# A nanobody against the chemotaxis protein CheX

The starting design was a 114-residue nanobody modelled against a largely helical face of CheX, a chemotaxis protein from a Methylococcales bacterium, and reaching across to the neighbouring strands. All structures and binding effects were computed rather than measured.

Target sequence: MSEQLDDSIVRVCDAVMSATTSHFLVSLKIKFLSSSTDFGEINELKLRNLTAVIGMSGPVSALVAFSFDLALADHLLAIETEGLDIPADEKDFYRLDMIAETVNIVLGHCTKSLAKLGYPVGLSPPIVLEDAGKLRRPKGAVFSSISHNTSYGVLDVIFITPPDLYGENLSISE

Starting nanobody: QVQLVETGGGLVQPGGSLRLSCTASGFTKRIYVMTWYRQAPGKQRELVAVISSVDGESNYTDSVRGRFTISRDNTKNMVYLQMNSLKPEDTAVYYCNVLGHNSWGQGTQVTVSS

Predicted starting complex, target first:
């Protein structure tokens, strides 16, 4: 039972990591200078300036969070809006929409890869949080994270899975 | 312990080819996302190629796309980088790694004469 769950979550994590790396490398032209993982026992994780949270359903239920330093998010926005006049009072909304779109694109590629291997997953709409503080580990949940360093700031990719018996809702505190 | 050993570097003329090899050992998990990075003199280390652990899809930076090919042998935890049409700009120390692993091997020097 637990070995089957572990195998499925590893495949999902690897698919998300690969799709993220490929999207940044190919579409965004953003180089990862280094990356590091944390699979240890973390009880809380500090979120960066902008965080998109997406639910995954299917063979494994999981939440995936993409957490961006503000400078990185601003760079992404500049890429998306090059040659466009963005009203200054609307820039914050465009940034949030851009973060959500980026994550939808990455996870869309991820679901295609997983479907080819017989692991079809559904995705929720992303919820984007601004300066949300920190993420506390729910009882029995497992955190896995990877941090990607770029010239523009850090992207964290965080996986939150329910426990083998029962999962608890993600709690966010400030 | 995890060990990463890169081999196959050397001195080559512009337009030449090299094949780099990476032996990875000590990883307890069966499959990992594998990468090649490079570090040119005076520059930060940068990712140049990635290969998916789940479906074998590979991707590259624009500067090497069409010239470099990453591949792997899943049964031996070996990764390769075939480098064709080499340019002086490709001169760097090349490192393989598991994506997210925070220790590095010694790397292998690739020098393309100008």
């Amino acid at each position: 039972m637990s070995e089957q769950l572990d195998d499925s979550i590893v495949r999902v994590c690897d698919a998300v990591m690969s799709a993220t790396t490929s999207h940044f490398l190919v579409s965004l032209k953003i180089k990862f200078l280094s990356s590091s993982t944390d699979f240890g026992e973390i009880n809380e994780l500090k979120l960066r300036n902008l965080t998109a949270v997406i639910g995954m359903s299917g063979p494994v239920s999981a939440l995936v969070a993409f957490s961006f330093d503000l400078a990185l998010a601003d760079h992404l926005l500049a890429i998306e809006t090059e040659g466009l006049d963005i009203p200054a009072d609307e820039k914050d909304f465009y940034r949030l929409d851009m973060i959500a779109e980026t994550v939808n694109i990455v996870l869309g590629h991820c679901t295609k890869s997983l479907a080819k291997l017989g692991y079809p997953v559904g995705l929720s709409p992303p919820i984007v949080l601004e300066d949300a503080g920190k993420l506390r580990r729910p009882k029995g949940a497992v955190f896995s994270s990877i941090s990607h360093n770029t010239s523009y700031g850090v992207l964290d990719v965080i996986f939150i899975t329910p426990p083998d018996l029962y999962g608890e809702n993600l709690s966010i505190s400030e | 312990q995890v060990q990463l050993v890169e081999t196959g570097g050397g001195l080559v003329q512009p337009g030449g080819s090299l094949r780099l090899s990476c032996t990875a050992s000590g990883f307890t998990k069966r499959i990992y996302v594998m990468t090649w990075y490079r570090q040119a003199p005076g520059k930060q280390r940068e990712l140049v190629a990635v290969i998916s652990s789940v479906d074998g899809e590979s991707n590259y930076t624009d500067s090497v796309r069409g010239r470099f090919t990453i591949s792997r042998d899943n049964t031996k935890n070996m990764v390769y980088l075939q480098m064709n049409s080499l340019k002086p700009e490709d001169t760097a120390v090349y490192y393989c790694n598991v994506l997210g692993h925070n220790s590095w091997g010694q790397g292998t020097q690739v020098t393309v004469s100008s």

Numbering runs sequentially along each chain, without an antibody scheme, and residues are the binder's unless assigned to the target.

In CDR1, Arg30 rested on target Val10, and Val33 on target Asp14 and Ser18. In CDR2, Ser53, Asp55 and Asn59 hydrogen-bonded to target Asp14, Ser113 and Ser22, respectively. In CDR3, Leu99 lay against target Met17, Ile146 and His148, while Gly100 paired its backbone with that of target Thr37. The framework added salt bridges from Glu46 and Asp62 to target Lys31 and Lys29. Each trial altered the template, meaning the best design up to that point.

1. Introducing Lys29Ala and Asp55Thr gave an improvement in predicted binding, and this variant became the template. Position 29 had no lasting contact with the target before or after. Asp55 had hydrogen-bonded to target Ser113, whereas threonine only grazed target Ser113 and Leu117. Glu57 took over the bond to that serine, Ser52 gained one to target Asp14, and Val54 moved from target Ala15 and Leu117 onto the same aspartate. Removing a negative charge may have let CDR2 settle differently, though the two substitutions were not separated here.

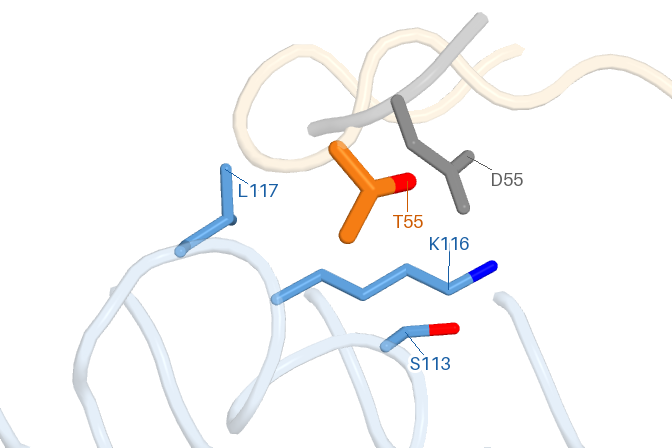
Asp55Thr is shown with the old side chain in gray, the new one in orange, and target Ser113, Lys116 and Leu117 in blue. These views use one predicted model apiece and draw its polar contacts as dashes; the text follows the consensus of the predictions, so the two can differ.

2. The Thr55Asp and His101Asn variant was expected to bind more weakly than the template, which was kept. Aspartate recovered its hydrogen bond to target Ser113, but the bonds from Glu57 to that serine and from Ser52 to target Asp14 disappeared. Position 101 only brushed target Ser35 with either side chain. The reversal in CDR2 suggested that Asp55 and Glu57 competed for one partner, without clearing His101Asn of a role.

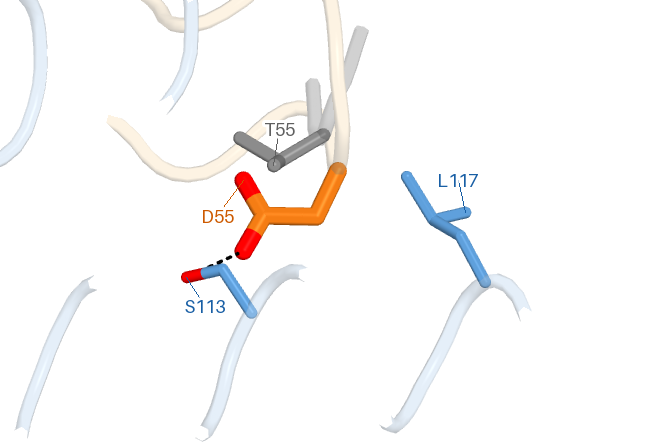
Thr55Asp is shown beside target Ser113 and Leu117.

3. The Ala29Ser and Tyr32Asn mutant was predicted to bind about as avidly as the template, and was not carried forward. Position 29 still had no steady partner, and asparagine, like tyrosine, made only glancing contact with target Asp14. Val33 came away from target Ser18, and Thr61 from target Leu25, at little apparent cost. Neither substituted side chain seemed to contribute much in this template.

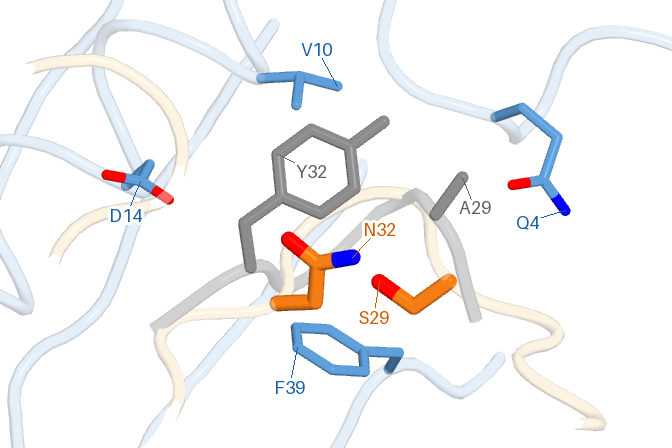
Tyr32Asn and Ala29Ser are shown with target Gln4, Val10, Asp14 and Phe39.

4. So, Arg30Ser with Ser52Glu versus the template: the variant's computed binding was far weaker, and it was dropped. Arg30 had formed a salt bridge with target Asp7 and leaned on target Val10, while Ser52 had hydrogen-bonded to target Asp14. The variant could not be placed reliably, so its contacts were unknown. Losing arginine's reach and charge could have hurt, as could bringing a carboxylate up to the target's aspartate.

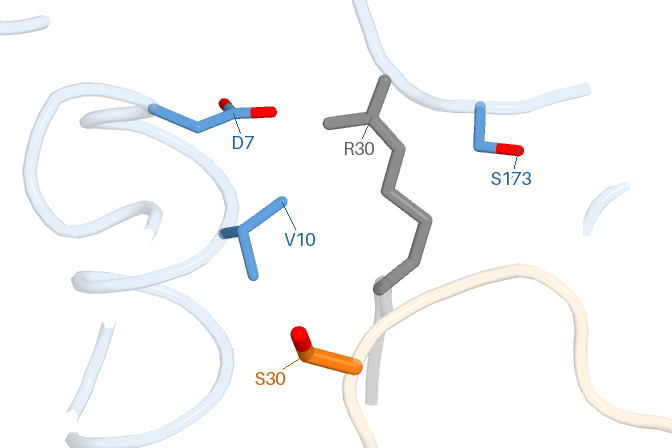
Arg30Ser is overlaid on the template's pose, near target Asp7, Val10 and Ser173.

5. The form carrying Ser52Asp and Thr55Asp was predicted to grip the target far less tightly, so the template stood. No dependable bound arrangement emerged. Two acids had replaced small, neutral side chains, one of them a hydrogen-bond partner of target Asp14. Charge repulsion was a plausible cause, although the blame could not be divided.

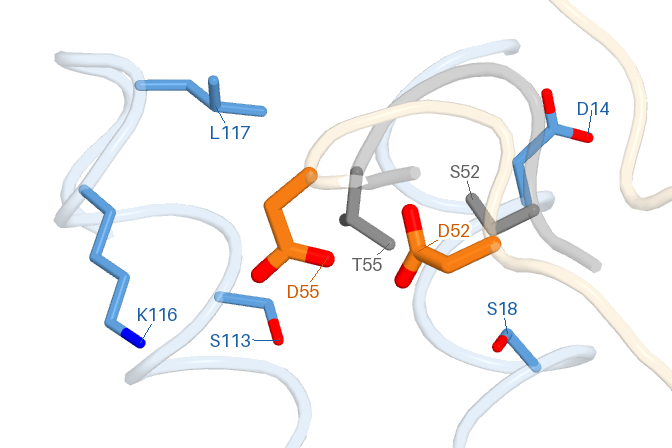
Ser52Asp and Thr55Asp are shown among target Asp14, Ser18, Ser113, Lys116 and Leu117.

6. Introducing Ser53Asp produced essentially no shift in predicted binding, and the template was unchanged. Serine's hydrogen bond to target Asp14 gave way to a marginal contact, while Asn102 came to rest on target Ser36. That bond therefore looked dispensable, and an extra acid in CDR2 could be tolerated, perhaps where it had room to avoid the target's carboxylate.

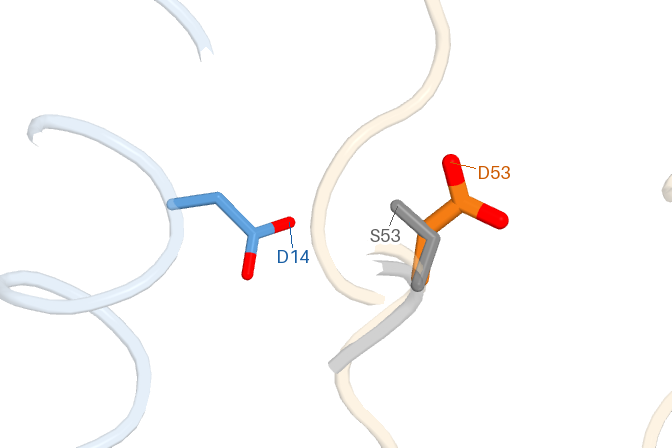
Ser53Asp is shown next to target Asp14.

7. The Arg30Ser and Thr55Asp variant was expected to bind far more weakly than the template, and was set aside. Its position on the target was uncertain. Serine could not reproduce arginine's salt bridge to target Asp7 and offered less surface to target Val10. Both substitutions also made the binder more negative, which may have suited this acidic stretch of the target poorly.

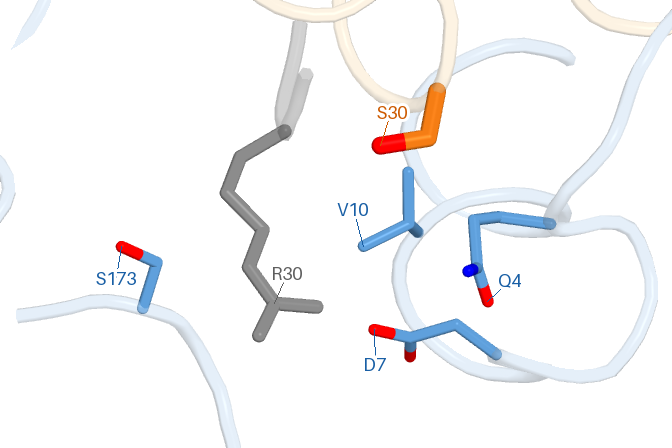
Arg30Ser is superimposed on the template's pose, with target Gln4, Asp7, Val10 and Ser173.

8. The Gly100Asn mutant was predicted to bind far less avidly than the template, so glycine stayed. Gly100 had made a main-chain hydrogen bond with target Thr37, and the mutant yielded no trustworthy pose. Glycine permits close approach and unusual backbone angles, and either property may have been needed to meet this target strand.

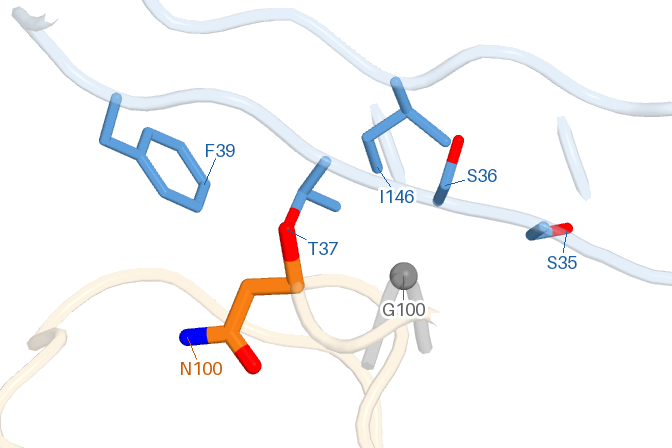
Gly100Asn is shown with target Ser35, Ser36, Thr37, Phe39 and Ile146.

9. So, Met34Lys versus the template: the variant bound tighter in the prediction, and became the new template. Neither methionine nor lysine held a steady contact with the target, but their CDR1 neighbours gained some. Ala29 settled on target Phe39, Arg30 hydrogen-bonded to target Ser144, and Tyr32 to target Gln4, while in CDR2 Ser53 lost its bond to target Asp14. The effect was presumably indirect, through the shape of CDR1, though the contacts did not reveal how lysine caused it.

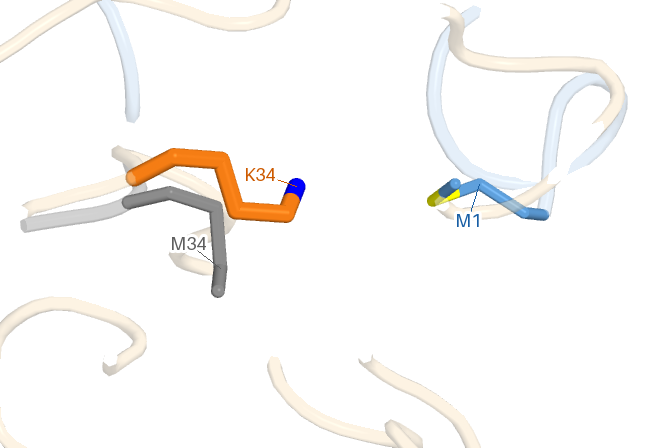
Met34Lys is shown with target Met1.

10. The Tyr32Asn and Ser58Ala form was modelled as gripping the target less tightly, and was not kept. By now Tyr32 lay against target Met1, Gln4, Leu5 and Val10, with a hydrogen bond to that glutamine and a backbone bond to target Asp14. Asparagine retained only a faint touch on the aspartate, and Val33 lost its own backbone bond there and its contact with target Met17. Position 58 had no regular partner in either form. Losing the aromatic ring was the likelier cause, suggesting that a substitution tolerated in trial 3 became costly once the loop was engaged.

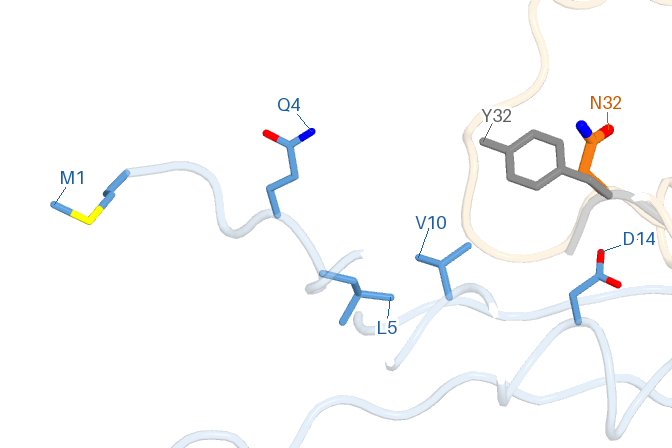
Tyr32Asn is shown among target Met1, Gln4, Leu5, Val10 and Asp14.

11. Introducing Thr55Asp alone brought a steep decline in predicted binding, and threonine was retained. In this template Thr55 sat against target Leu117, whereas the variant had no reliable placement. This trial isolated the aspartate as harmful. Threonine's methyl group suits a leucine neighbour, while a carboxylate there would probably be costly to shield from water.

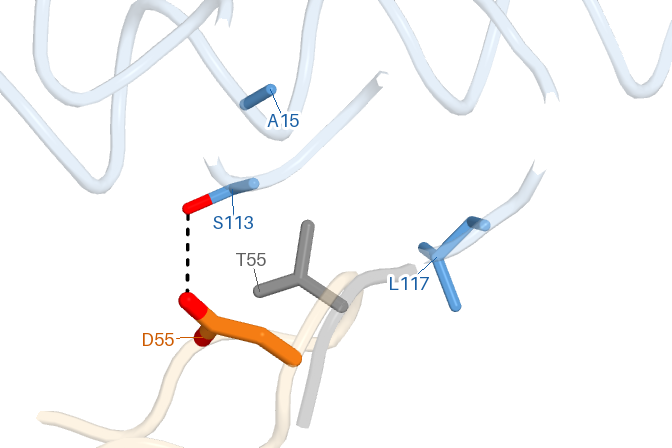
Thr55Asp is shown near target Ala15, Ser113 and Leu117.

12. The Thr55Asp and His101Asn variant, now built with Lys34, was expected to bind far more weakly than the template, and was discarded. Thr55 had rested on target Leu117 and His101 had skimmed target Ser35, but no new contacts could be assigned with confidence. Aspartate alone had sufficed for a large loss, and Asn101 did not rescue it.

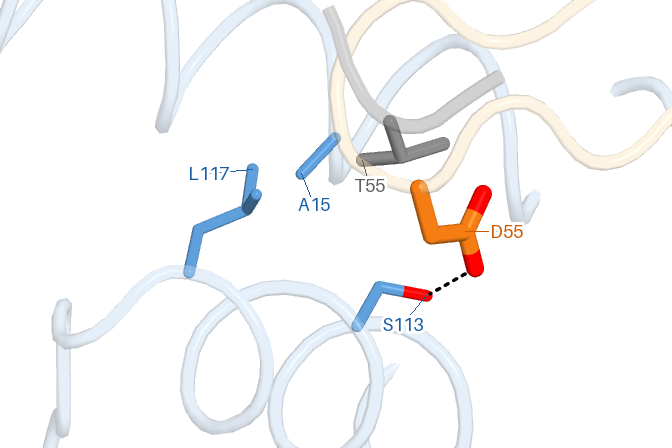
Target Ala15, Ser113 and Leu117 are drawn around Thr55Asp.

13. The Thr28Lys and Asn102Gln mutant was predicted to bind more avidly than the template, and replaced it. Asn102 had scarcely reached target Ser35 and Ser36, whereas glutamine, one methylene longer, lay against the latter. Position 28 made no persistent contact either way. Some packing was lost, between Tyr32 and target Gln4, Val33 and target Asp14, and Asn77 and target Met1. Glutamine's reach may have helped, as may lysine's charge near an acidic target, but neither was tested alone.

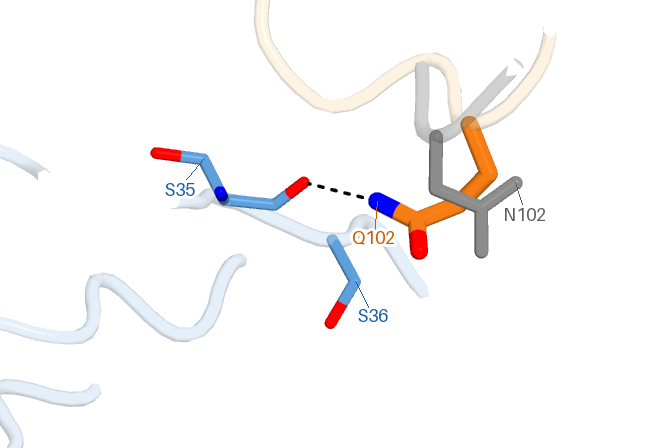
Asn102Gln is shown beside target Ser35 and Ser36.

14. So, Glu57Pro versus the template: predicted binding was far weaker, and glutamate stayed. Glu57 had hydrogen-bonded to target Ser113, and the variant found no convincing pose. Proline's side chain cannot make that bond, and its ring restricts the backbone, so it may have both removed a contact and distorted CDR2.

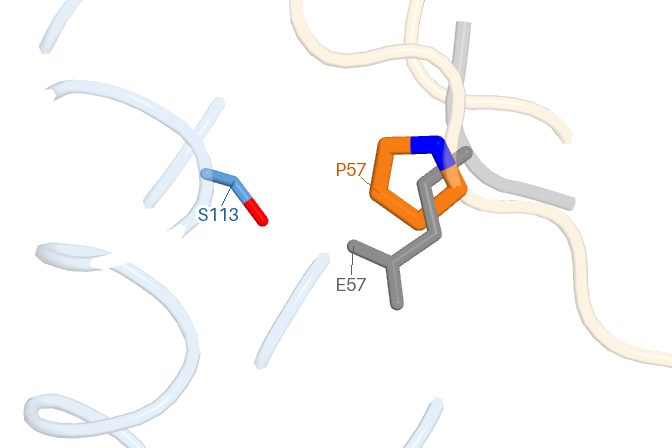
Glu57Pro is laid onto the template's pose beside target Ser113.

15. The Ser52Glu form was computed to grip the target far less tightly, leaving the template in place. Serine had hydrogen-bonded to target Asp14, and the variant's binding geometry was unresolved. A hydroxyl can donate a hydrogen bond to a carboxylate, while glutamate is larger and would tend to repel it. That reading also fitted trials 4 and 5, where an acid at position 52 accompanied large losses.

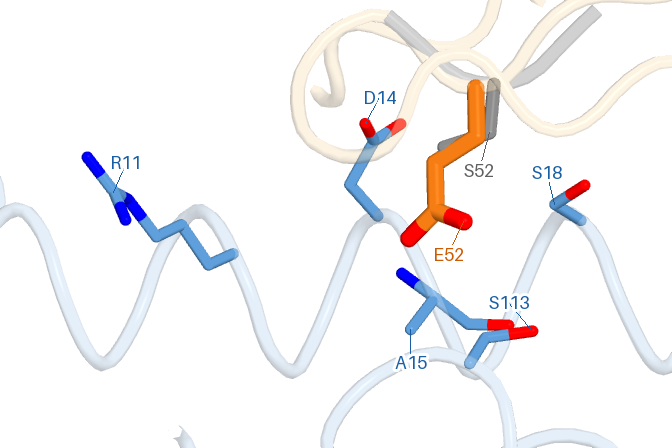
Ser52Glu is shown with target Arg11, Asp14, Ala15, Ser18 and Ser113.

16. Introducing Arg30Ser and Leu99Val led to a large decline in modelled binding, and neither was adopted. Arg30 had stretched across target Val10, Val142 and Ser144, hydrogen-bonding to that serine and to the backbone of target Phe143. Ser30 kept none of this. Leu99 had covered target Ile146 and His148, but the shorter valine met target Met17 instead. The binder shifted, and Ala29 and Ile31 left target Phe39. Both smaller side chains probably weakened the hold on the target's strands.

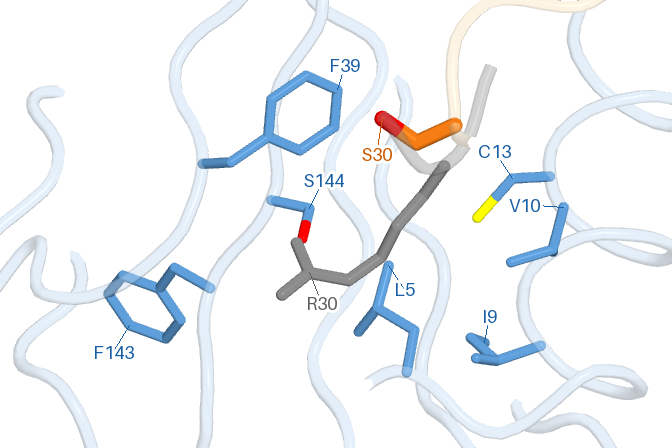
Arg30Ser is shown among target residues including Val10, Phe39, Phe143 and Ser144.

17. The Ala29Ser and Thr55Asp variant was expected to bind far more weakly than the template, which again stood. Serine lost alanine's contact with target Phe39, and aspartate traded packing against target Ser113 and Leu117 for a hydrogen bond to the former. The binder moved, gaining framework contacts with target Lys31, Phe32 and Leu33, while Arg30 lost its bond to target Ser144 and Tyr32 its hold on target Val10 and Asp14. Given trial 11, aspartate could have explained the loss, leaving the cost of Ser29 uncertain.

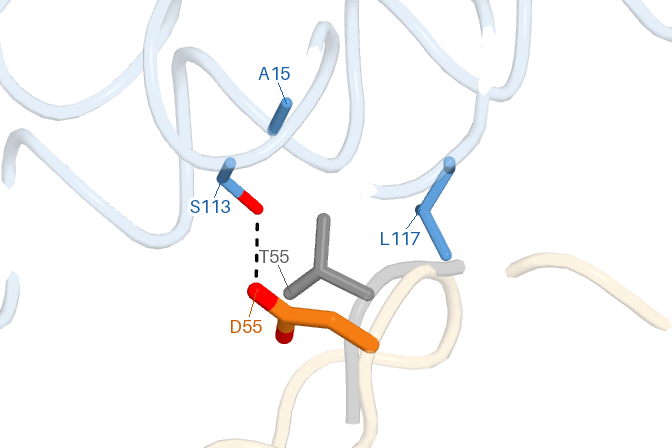
Thr55Asp is drawn with target Ala15, Ser113 and Leu117.

18. The Val54Tyr and Asn59His mutant was predicted to bind far less avidly than the template, and was rejected. Tyrosine kept valine's contacts with target Arg11 and Asp14, added a backbone bond to that aspartate, and reached target Leu114 and Leu117. Histidine preserved the hydrogen bond to target Ser22 but lost target Val26, and Arg30 came off target Val10. These contacts did not readily explain so large a drop, though crowding by the bulkier side chains was one possibility.

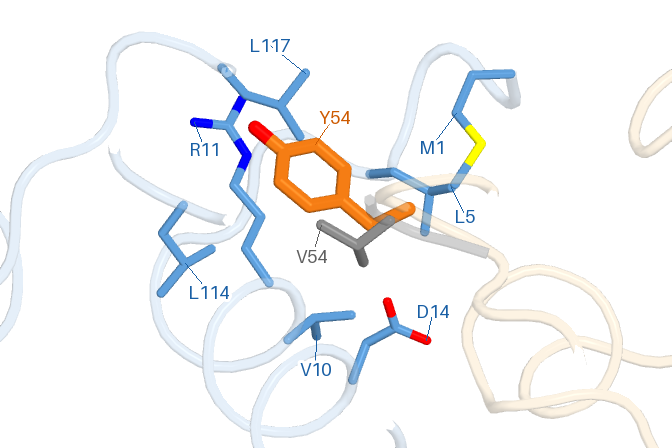
Val54Tyr is shown among target residues including Val10, Arg11, Asp14, Leu114 and Leu117.

The best design overall came from trial 13 and carried Thr28Lys, Lys29Ala, Met34Lys, Asp55Thr and Asn102Gln. It was predicted to bind far better than the starting design, with a confidently modelled interface.

Final nanobody: QVQLVETGGGLVQPGGSLRLSCTASGFKARIYVKTWYRQAPGKQRELVAVISSVTGESNYTDSVRGRFTISRDNTKNMVYLQMNSLKPEDTAVYYCNVLGHQSWGQGTQVTVSS

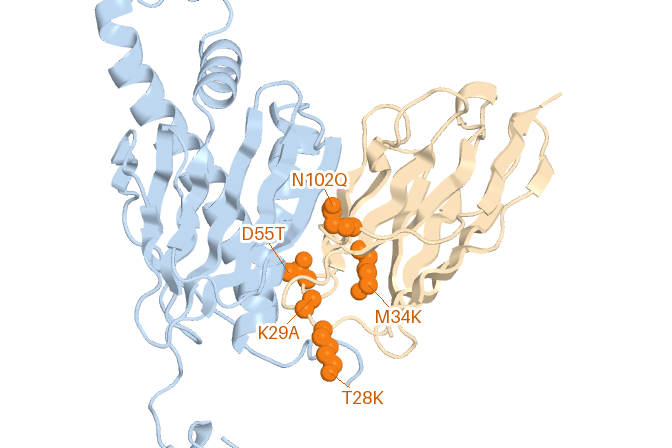
The whole final complex is shown with the target in pale blue, the binder in pale orange, and side chains that differ from the start as orange spheres.

For this target, the predictions favored a CDR1 spread across helix and strands: a long, hydrogen-bonding arginine at position 30, an aromatic ring at 32, and nonpolar Ala29 and Ile31 against target Phe39. Lysine at 34 appeared to support that arrangement indirectly. In CDR2 they favored a small hydrogen-bond donor at 52 for target Asp14, neutral threonine at 55 beside target Leu117, and glutamate at 57 for target Ser113. In CDR3 they favored glycine at 100 against target Thr37, flanked by Leu99 and Gln102. The support for positions 29, 30, 32, 99 and 102 came from paired substitutions, and that for Ile31 and the framework salt bridges from contacts alone.

The predictions argued against acids at 52 or 55, proline at 57, asparagine at 100, shortening 30 and 99 together, and enlarging 54 and 59 together. They tended to favor keeping the loops' shared network of contacts over gaining a bond at any one side chain.